# Designing a minibinder against a Kosakonia DUF7480 protein

The target is a DUF7480 domain-containing protein from Kosakonia.

Target sequence: MKKMVLVGLSVLSLAACHQNPQPPQLRAKAVANADNVCVLVQPEGDEKVAIVKIAEVGDPQNALEKYDINDTAASSDTCMPTYGYKFEKGHSYNFTVYLDSDEKREKAIIPSSRIFSVGFAVRDNNGNTEIFSDN

Starting minibinder: GLSKRERREIEIYFRALFDQYVQERLQRIERRLSNDDDDDDAEEYLQALLERYVRQFDQFLEEYLDQYSKDDLYYLFNQFLQRLQ

Folding the sequences together gives this model.
Amino acid sequence: MKKMVLVGLSVLSLAACHQNPQPPQLRAKAVANADNVCVLVQPEGDEKVAIVKIAEVGDPQNALEKYDINDTAASSDTCMPTYGYKFEKGHSYNFTVYLDSDEKREKAIIPSSRIFSVGFAVRDNNGNTEIFSDN
Amino acid sequence: GLSKRERREIEIYFRALFDQYVQERLQRIERRLSNDDDDDDAEEYLQALLERYVRQFDQFLEEYLDQYSKDDLYYLFNQFLQRLQ
Repeated sequence: MKKMVLVGLSVLSLAACHQNPQPPQLRAKAVANADNVCVLVQPEGDEKVAIVKIAEVGDPQNALEKYDINDTAASSDTCMPTYGYKFEKGHSYNFTVYLDSDEKREKAIIPSSRIFSVGFAVRDNNGNTEIFSDN
Repeated sequence: GLSKRERREIEIYFRALFDQYVQERLQRIERRLSNDDDDDDAEEYLQALLERYVRQFDQFLEEYLDQYSKDDLYYLFNQFLQRLQ
């Protein structure tokens, strides 16, 4: 009888949940670098940048998604690539970075895939670019 | 089927979810085991369990990733996590 209660809970999660689960998203940092936006993450070991996604808040068609990134070693000192995406003053964006580690995956070390994100607004402060993030 | 881009994204996304779920489960098991000064046996057991879960997840990806829609894969993945042994 007690084992049947566990099966019942599994059925209820099917019926009650319409939304897909979300992995943890670690916090990236967005800062101004001259008149540009720099997004920084904290890689571990041999993590490489696997996917970059940038989207404007409130305008989902203004988005960039870059896949098949095979050669970009991640570094905490290096801005994430933006692939020519234009950040405009007075607008807000979401920036998401997927990191993947071949070494951790091969050695069964978790987590071997991590996701960083940051939402930020780009503002004009007396001619200078200012970044305001939800950190 | 999934596009090549969708496949790569879903693989990484599911692995991040799997890693978190398994980490939380192993931490609960570790708390039940770690009242003993000889933690080497407990650590070895937990490592073996982790390796088994990773093999099951890799088998899930190999078997299902190319055969189902994105929405169906999320449903199947949730069932996979709940049935991990």

Every structure and binding effect described here was computed, and none was measured.

## Step 1: glutamate 9 to arginine

The first substitution changed the binder's glutamate 9 to arginine. In helix 1, Glu9 formed a salt bridge with the target's Lys53, hydrogen-bonded to Tyr67 and Tyr98, and lay against both rings and Ile51.

The predicted loss was large, and the starting sequence remained the working design. The variant could not be placed reliably on the target. Arginine probably faced repulsion from Lys53, and it could not accept hydrogen bonds from the tyrosines as a carboxylate can.

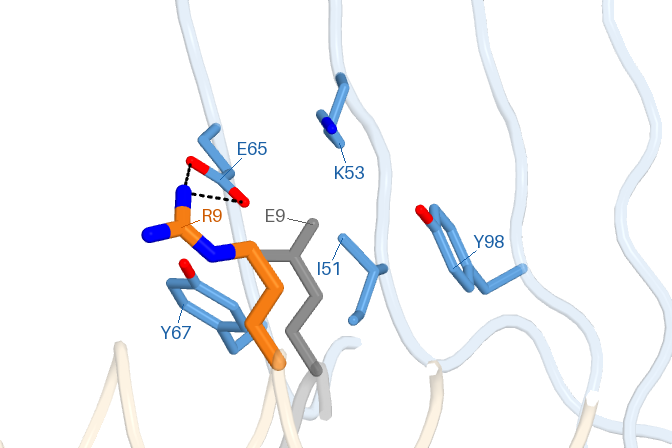
Glutamate 9 to arginine near the target's Ile51, Lys53, Tyr67 and Tyr98, with the old side chain in gray, the new one in orange and target residues in blue. Dashes in these pictures mark polar contacts in a single prediction; the text follows the consensus of the predictions, so the two can differ.

## Step 2: leucine 50 to histidine, tyrosine 75 to glycine

Leu50, in the binder's helix 2, rested against the target's Ile110, while Tyr75 in helix 3 had no lasting contact with the target.

Together, these substitutions were expected to hurt badly and were dropped. No dependable binding arrangement emerged. Histidine may have fitted poorly beside Ile110, or glycine may have destabilized helix 3, but the pair did not separate those possibilities.

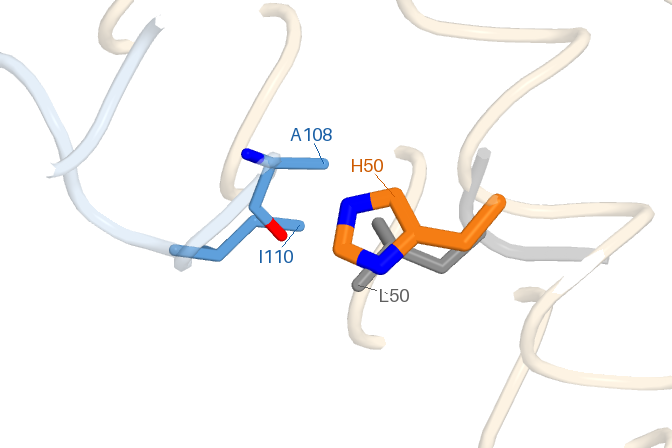
Leucine 50 to histidine, with the target's Ala108 and Ile110.

## Step 3: arginine 5 to isoleucine

Near the start of helix 1, the binder's Arg5 leaned on the target's Tyr67.

With isoleucine there, the modelled interaction got much weaker, so arginine stayed. Ile5 still touched Tyr67, leaving the contacts unable to explain the drop. One possibility is that this spot, next to the target's Asp68, prefers a polar side chain.

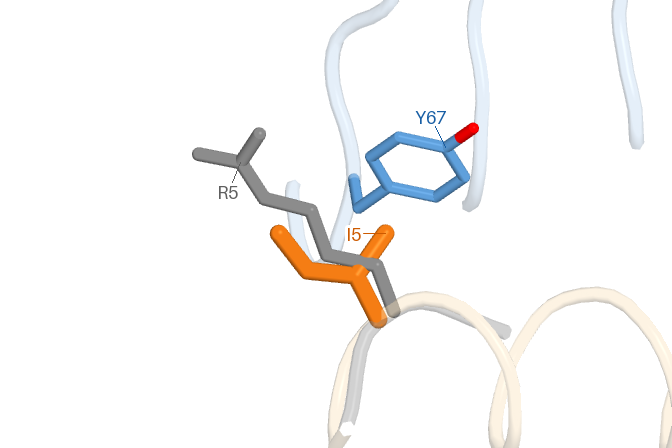
Arginine 5 to isoleucine beside the target's Tyr67.

## Step 4: arginine 8 to isoleucine

One helical turn along, the binder's Arg8 made a salt bridge with the target's Asp100.

Replacing it with isoleucine left predicted binding about level, and the substitution was not adopted. Ile8 settled against the target's Ile51 and Asp68, while the binder's Lys4 gained a salt bridge to Asp68. These new interactions plausibly made up for the lost charge pair.

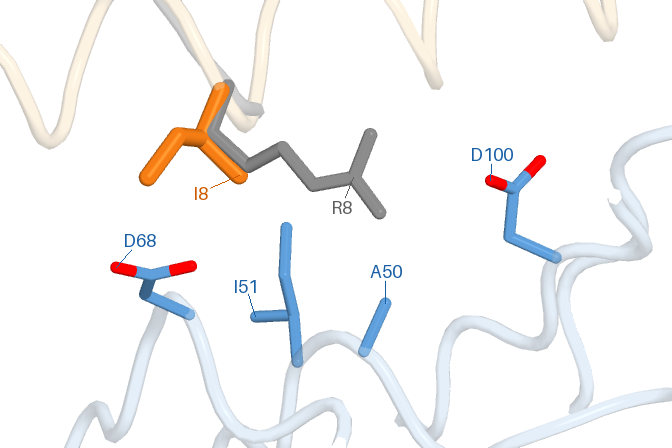
Arginine 8 to isoleucine among the target's Ala50, Ile51, Asp68 and Asp100.

## Step 5: leucine 17 to glutamine

The binder's Leu17, in helix 1, lay along a target loop at Pro21, Gln22 and Pro23.

Glutamine brought a predicted loss and was set aside. It kept no steady hold on the target, and the binder shifted: its Ala16 reached the target's Ser113, while its Tyr74 left Asn20. Proline rings offer a largely nonpolar surface, which likely suited leucine better than an amide.

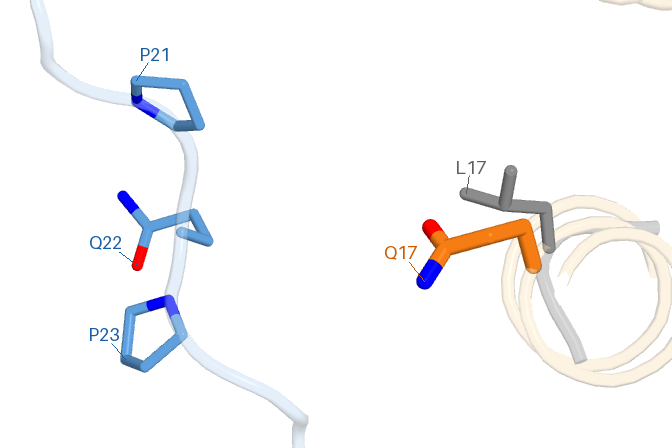
Leucine 17 to glutamine along the target's Pro21, Gln22 and Pro23.

## Step 6: arginine 8 to tryptophan, asparagine 78 to threonine

This pair replaced the binder's Arg8, partner of the target's Asp100, and Asn78 in helix 3, which only grazed the target's Pro21.

The modelled interaction weakened, and neither substitution was kept. Trp8 hydrogen-bonded to the backbone of the target's Ala50 and pressed against Ala50, Ile51 and Tyr67, while Thr78 made no consistent contact. The binder's Glu9 also lost its packing against Tyr98. The bulky ring may have disturbed that neighbor, although a cost from Thr78 could not be excluded.

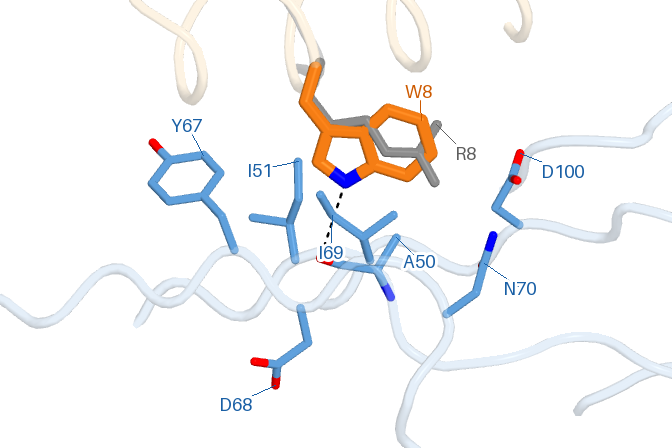
Arginine 8 to tryptophan, with the target's Ala50, Ile51, Tyr67 and Asp100.

## Step 7: glutamine 20 to asparagine

Gln20, in the binder's helix 1, touched the target's Pro24.

Shortening it to asparagine made little predicted difference, so the working design kept glutamine. Asn20 of the binder still reached Pro24, suggesting that either amide was long enough for this contact.

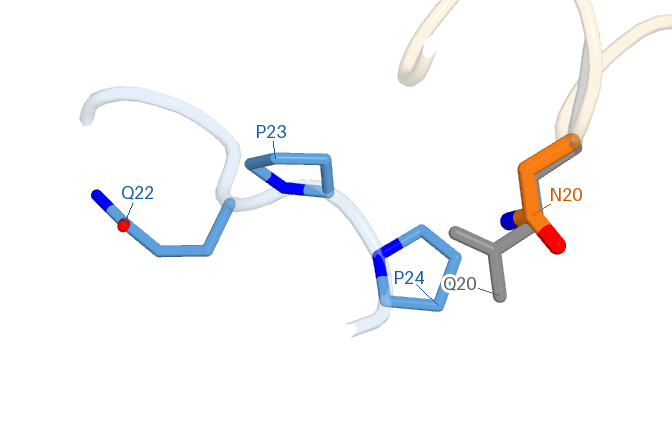
Glutamine 20 to asparagine near the target's Gln22, Pro23 and Pro24.

## Step 8: glutamate 9 to arginine, isoleucine 12 to tryptophan

The binder's Glu9 engaged the target's Lys53 and nearby tyrosines. Ile12, a turn further along helix 1, sat on the target's Ile51 and Tyr98.

A large predicted loss followed, and the pair was discarded. The variant's position on the target was uncertain. Arg9 had produced a similar result alone, so the likely charge conflict was explanation enough, and the effect of Trp12 remained unknown.

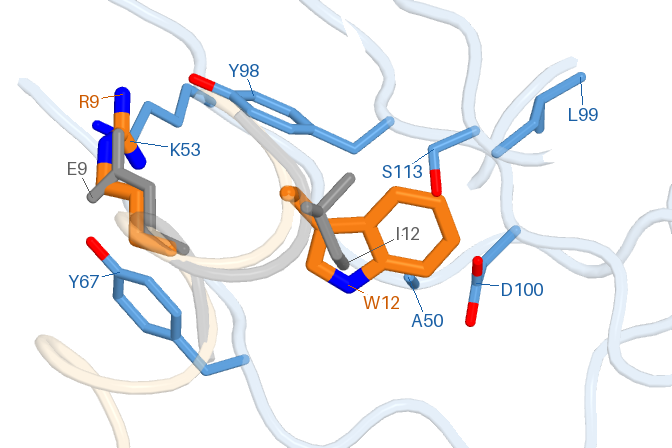
Glutamate 9 to arginine and isoleucine 12 to tryptophan, overlaid on the working design's pose near the target's Lys53, Tyr67, Tyr98 and Asp100.

## Step 9: aspartate 19 to tyrosine

From helix 1, the binder's Asp19 hydrogen-bonded to the backbone of the target's Ser112 and nestled against Ile110 and Pro111.

Tyrosine was expected to hurt severely, and aspartate stayed. No trustworthy complex was predicted. A short carboxylate is well suited to accepting a hydrogen bond from a loop backbone, and a much larger side chain probably could not reproduce that geometry.

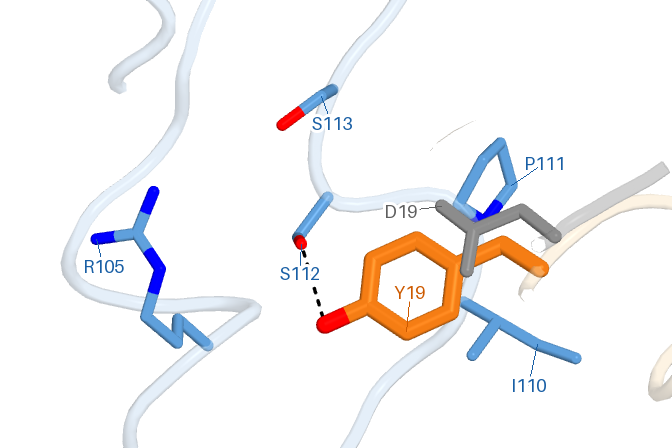
Aspartate 19 to tyrosine beside the target's Ile110, Pro111 and Ser112.

## Step 10: tyrosine 74 to leucine

Tyr74, in the binder's helix 3, lay against the target's Asn20.

Predicted binding fell with leucine, which was not carried forward. Leu74 had no persistent contact with the target, perhaps because it lacked the reach and flat face of an aromatic ring.

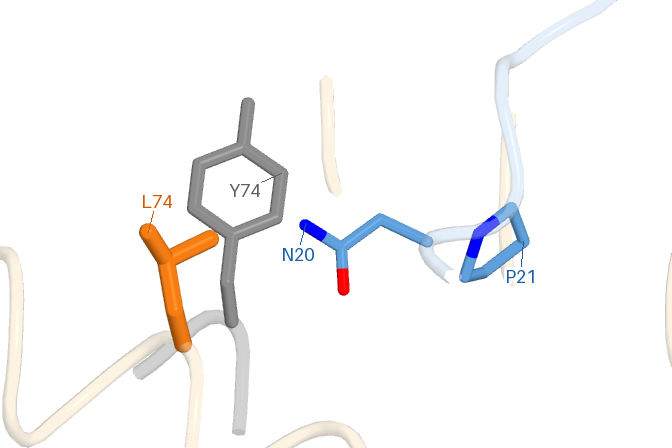
Tyrosine 74 to leucine near the target's Asn20 and Pro21.

## Step 11: alanine 16 to serine, glutamine 23 to asparagine

Both positions belonged to the binder's helix 1. Ala16 touched the target's Pro23 and Ile115, and Gln23 just brushed Ile110.

The combination gave a predicted loss and was left behind. Ser16 made only faint contact with the target's Pro23, Pro24, Ser113 and Ile115, while Asn23 still skimmed Ile110. A hydroxyl may have been unwelcome in the largely nonpolar surroundings of position 16, though serine was not tested alone.

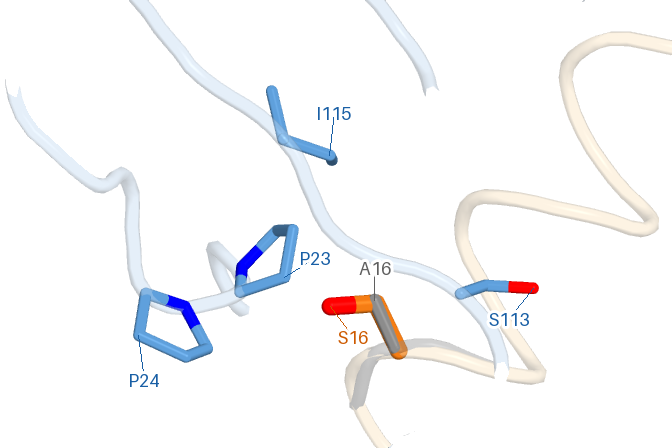
Alanine 16 to serine among the target's Pro23, Pro24, Ser113 and Ile115.

## Step 12: aspartate 19 to arginine, valine 22 to isoleucine

The binder's Asp19 held the target loop at the Ser112 backbone, and nearby Val22 shared its contact with the target's Ile110.

The modelled interaction became far weaker, so both original residues stayed. The variant had no convincing placement. As with tyrosine earlier, losing aspartate's compact hydrogen-bond acceptor was the likeliest cause, but Ile22 may have contributed.

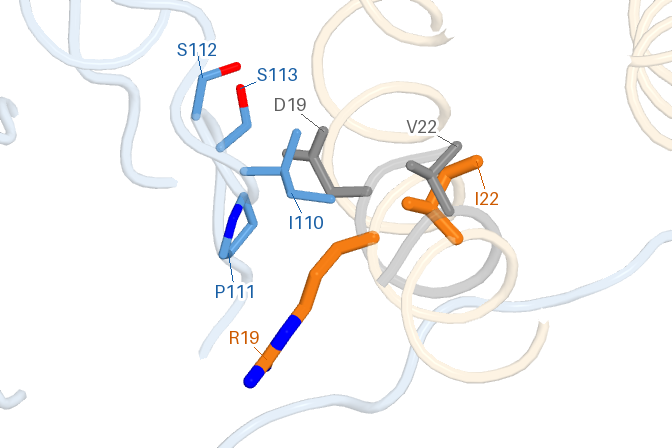
Aspartate 19 to arginine and valine 22 to isoleucine, with the target's Ile110, Pro111, Ser112 and Ser113.

## Step 13: tyrosine 74 to phenylalanine

This substitution removed the hydroxyl from the binder's Tyr74, the helix 3 residue resting on the target's Asn20.

Predicted binding was essentially unchanged, and tyrosine was retained. Phe74 preserved the Asn20 contact. Alongside the leucine result, this suggested that the ring mattered and the hydroxyl was dispensable.

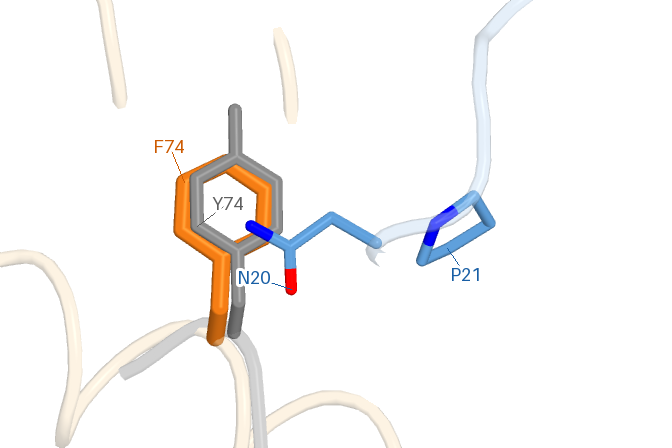
Tyrosine 74 to phenylalanine near the target's Asn20 and Pro21.

## Step 14: arginine 5 to histidine

The binder's Arg5, lying against the target's Tyr67, was exchanged for histidine.

This was expected to help, and the variant became the working design. His5 kept the Tyr67 contact and added a hydrogen bond to the target's Asp68, although the binder's Glu9 no longer packed against Tyr67. A compact polar side chain seemed to suit the site, offering hydrogen bonding that isoleucine could not.

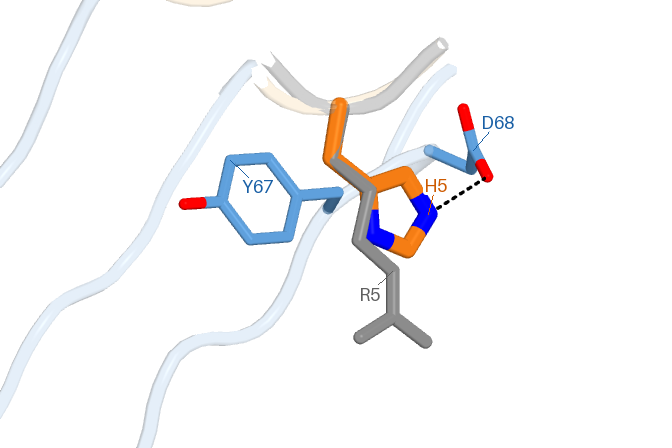
Arginine 5 to histidine beside the target's Tyr67 and Asp68.

## Step 15: tyrosine 13 to lysine, leucine 50 to alanine

In the working design, Tyr13 of helix 1 lay on the target's Pro23 and Ile115, and Leu50 of helix 2 met Ile110.

The pair produced a predicted gain, and both substitutions joined His5. Lys13 stretched along the target's Pro23 and Tyr98, while Ala50 of the binder only grazed Ala108 and Ile110. Elsewhere in helix 2, Gln47 gained a hydrogen bond to the backbone of the target's Lys107, and Glu51 came against Ala108. Less bulk at position 50 may have let that helix approach more closely, but neither substitution could be credited separately.

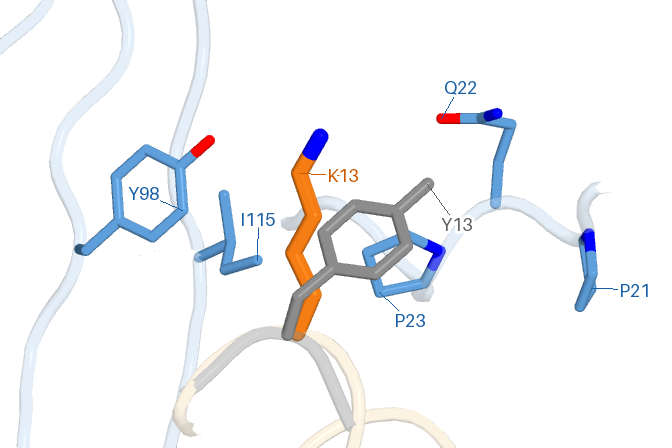
Tyrosine 13 to lysine, with the target's Pro21, Gln22, Pro23, Tyr98 and Ile115.

## Step 16: alanine 16 to valine

By now, the binder's Ala16 was only lightly touching the target's Pro23, Pro24, Ser113 and Ile115.

Valine strengthened the modelled interaction and entered the working design. It packed against all of those residues and the target's Arg114, while the binder's Leu17 gave up its contact with Gln22. The extra methyl groups probably filled a hollow between the proline-rich loop and the strand, adding nonpolar bulk that serine had not supplied.

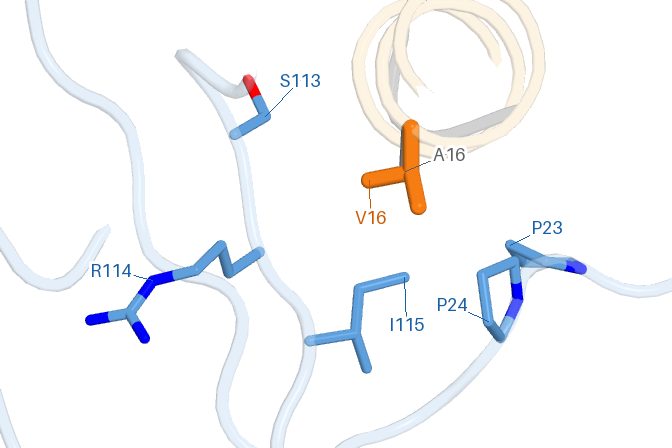
Alanine 16 to valine among the target's Pro23, Pro24, Ser113, Arg114 and Ile115.

## Step 17: aspartate 58 to glutamate

Asp58, in the binder's helix 2, had no regular contact with the target.

Lengthening it to glutamate was predicted to be roughly neutral, and the substitution was not kept. Glu58 just reached the target's Arg105, and the binder's Val54 picked up a contact with Ile110. The opposite charges apparently met too loosely to matter.

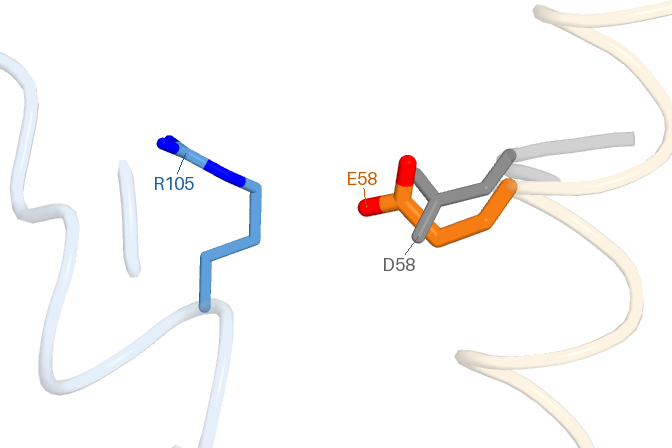
Aspartate 58 to glutamate near the target's Arg105.

## Step 18: histidine 5 to asparagine, aspartate 71 to arginine

The binder's His5 rested on the target's Tyr67, and Asp71 in helix 3 made glancing contact with the target's Asn20.

Modelled binding held about steady, leaving the working design as it was. Asn5 still met Tyr67, while Arg71 found no stable partner on the target. This was consistent with position 5 accepting compact polar residues, although the two effects could have offset each other.

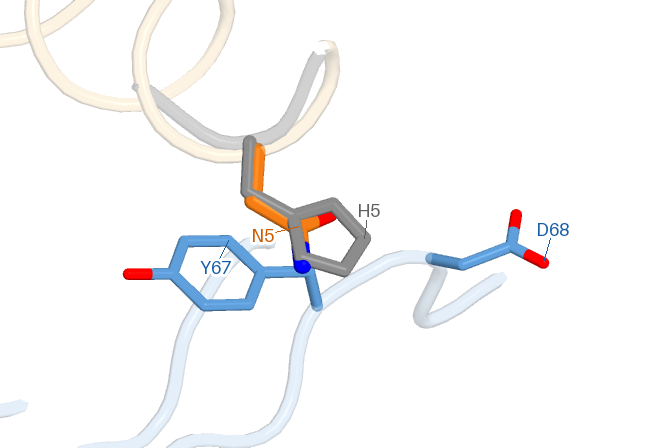
Histidine 5 to asparagine beside the target's Tyr67 and Asp68.

## The final design

The best design came from step 16 and carried arginine 5 to histidine, tyrosine 13 to lysine, alanine 16 to valine and leucine 50 to alanine. Its predicted binding was far stronger than that of the starting design, and its interface was modelled with confidence.

Final sequence: GLSKHERREIEIKFRVLFDQYVQERLQRIERRLSNDDDDDDAEEYLQALAERYVRQFDQFLEEYLDQYSKDDLYYLFNQFLQRLQ

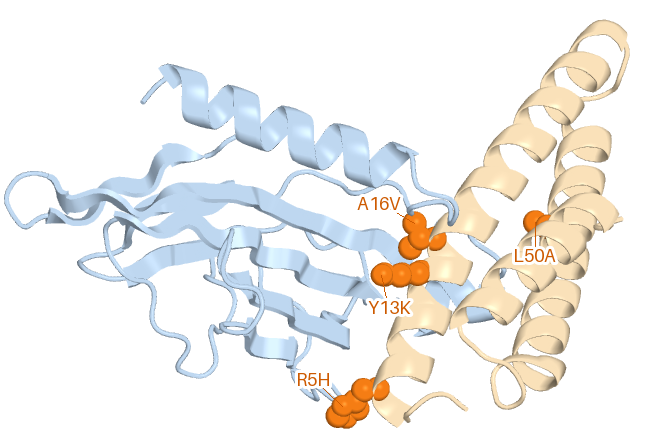
The final complex, with the target in pale blue, the binder in pale orange and side chains that differ from the start as orange spheres.

## What this target wants from a binder

The predictions favored an interface carried mainly by helix 1, with acidic residues at binder positions 9 and 19. Glu9 paired with the target's Lys53 and hydrogen-bonded to Tyr67 and Tyr98, while Asp19 held the Ser112 backbone. Every variant that replaced either with something larger suffered a large predicted loss.

Between those anchors, the models favored nonpolar packing: Ile12 on the target's Ile51 and Tyr98, Val16 between Pro23 and Ile115, and Leu17 on Pro21 and Pro23. Polar replacements at 16 and 17 looked best avoided, with clearer evidence at 17.

Against the target's Tyr67, binder position 5 did best with a compact polar residue and poorly with isoleucine. The hydrogen bond from His5 to Asp68 did not persist in the final model, so it was an uncertain explanation for that preference. Position 74 favored an aromatic ring against the target's Asn20. Lys13 and Ala50 were favored as a pair, with helix 2 meeting the target's Lys107 and Ala108.

The predictions left more freedom elsewhere, tolerating isoleucine at binder position 8, asparagine at 20 and glutamate at 58.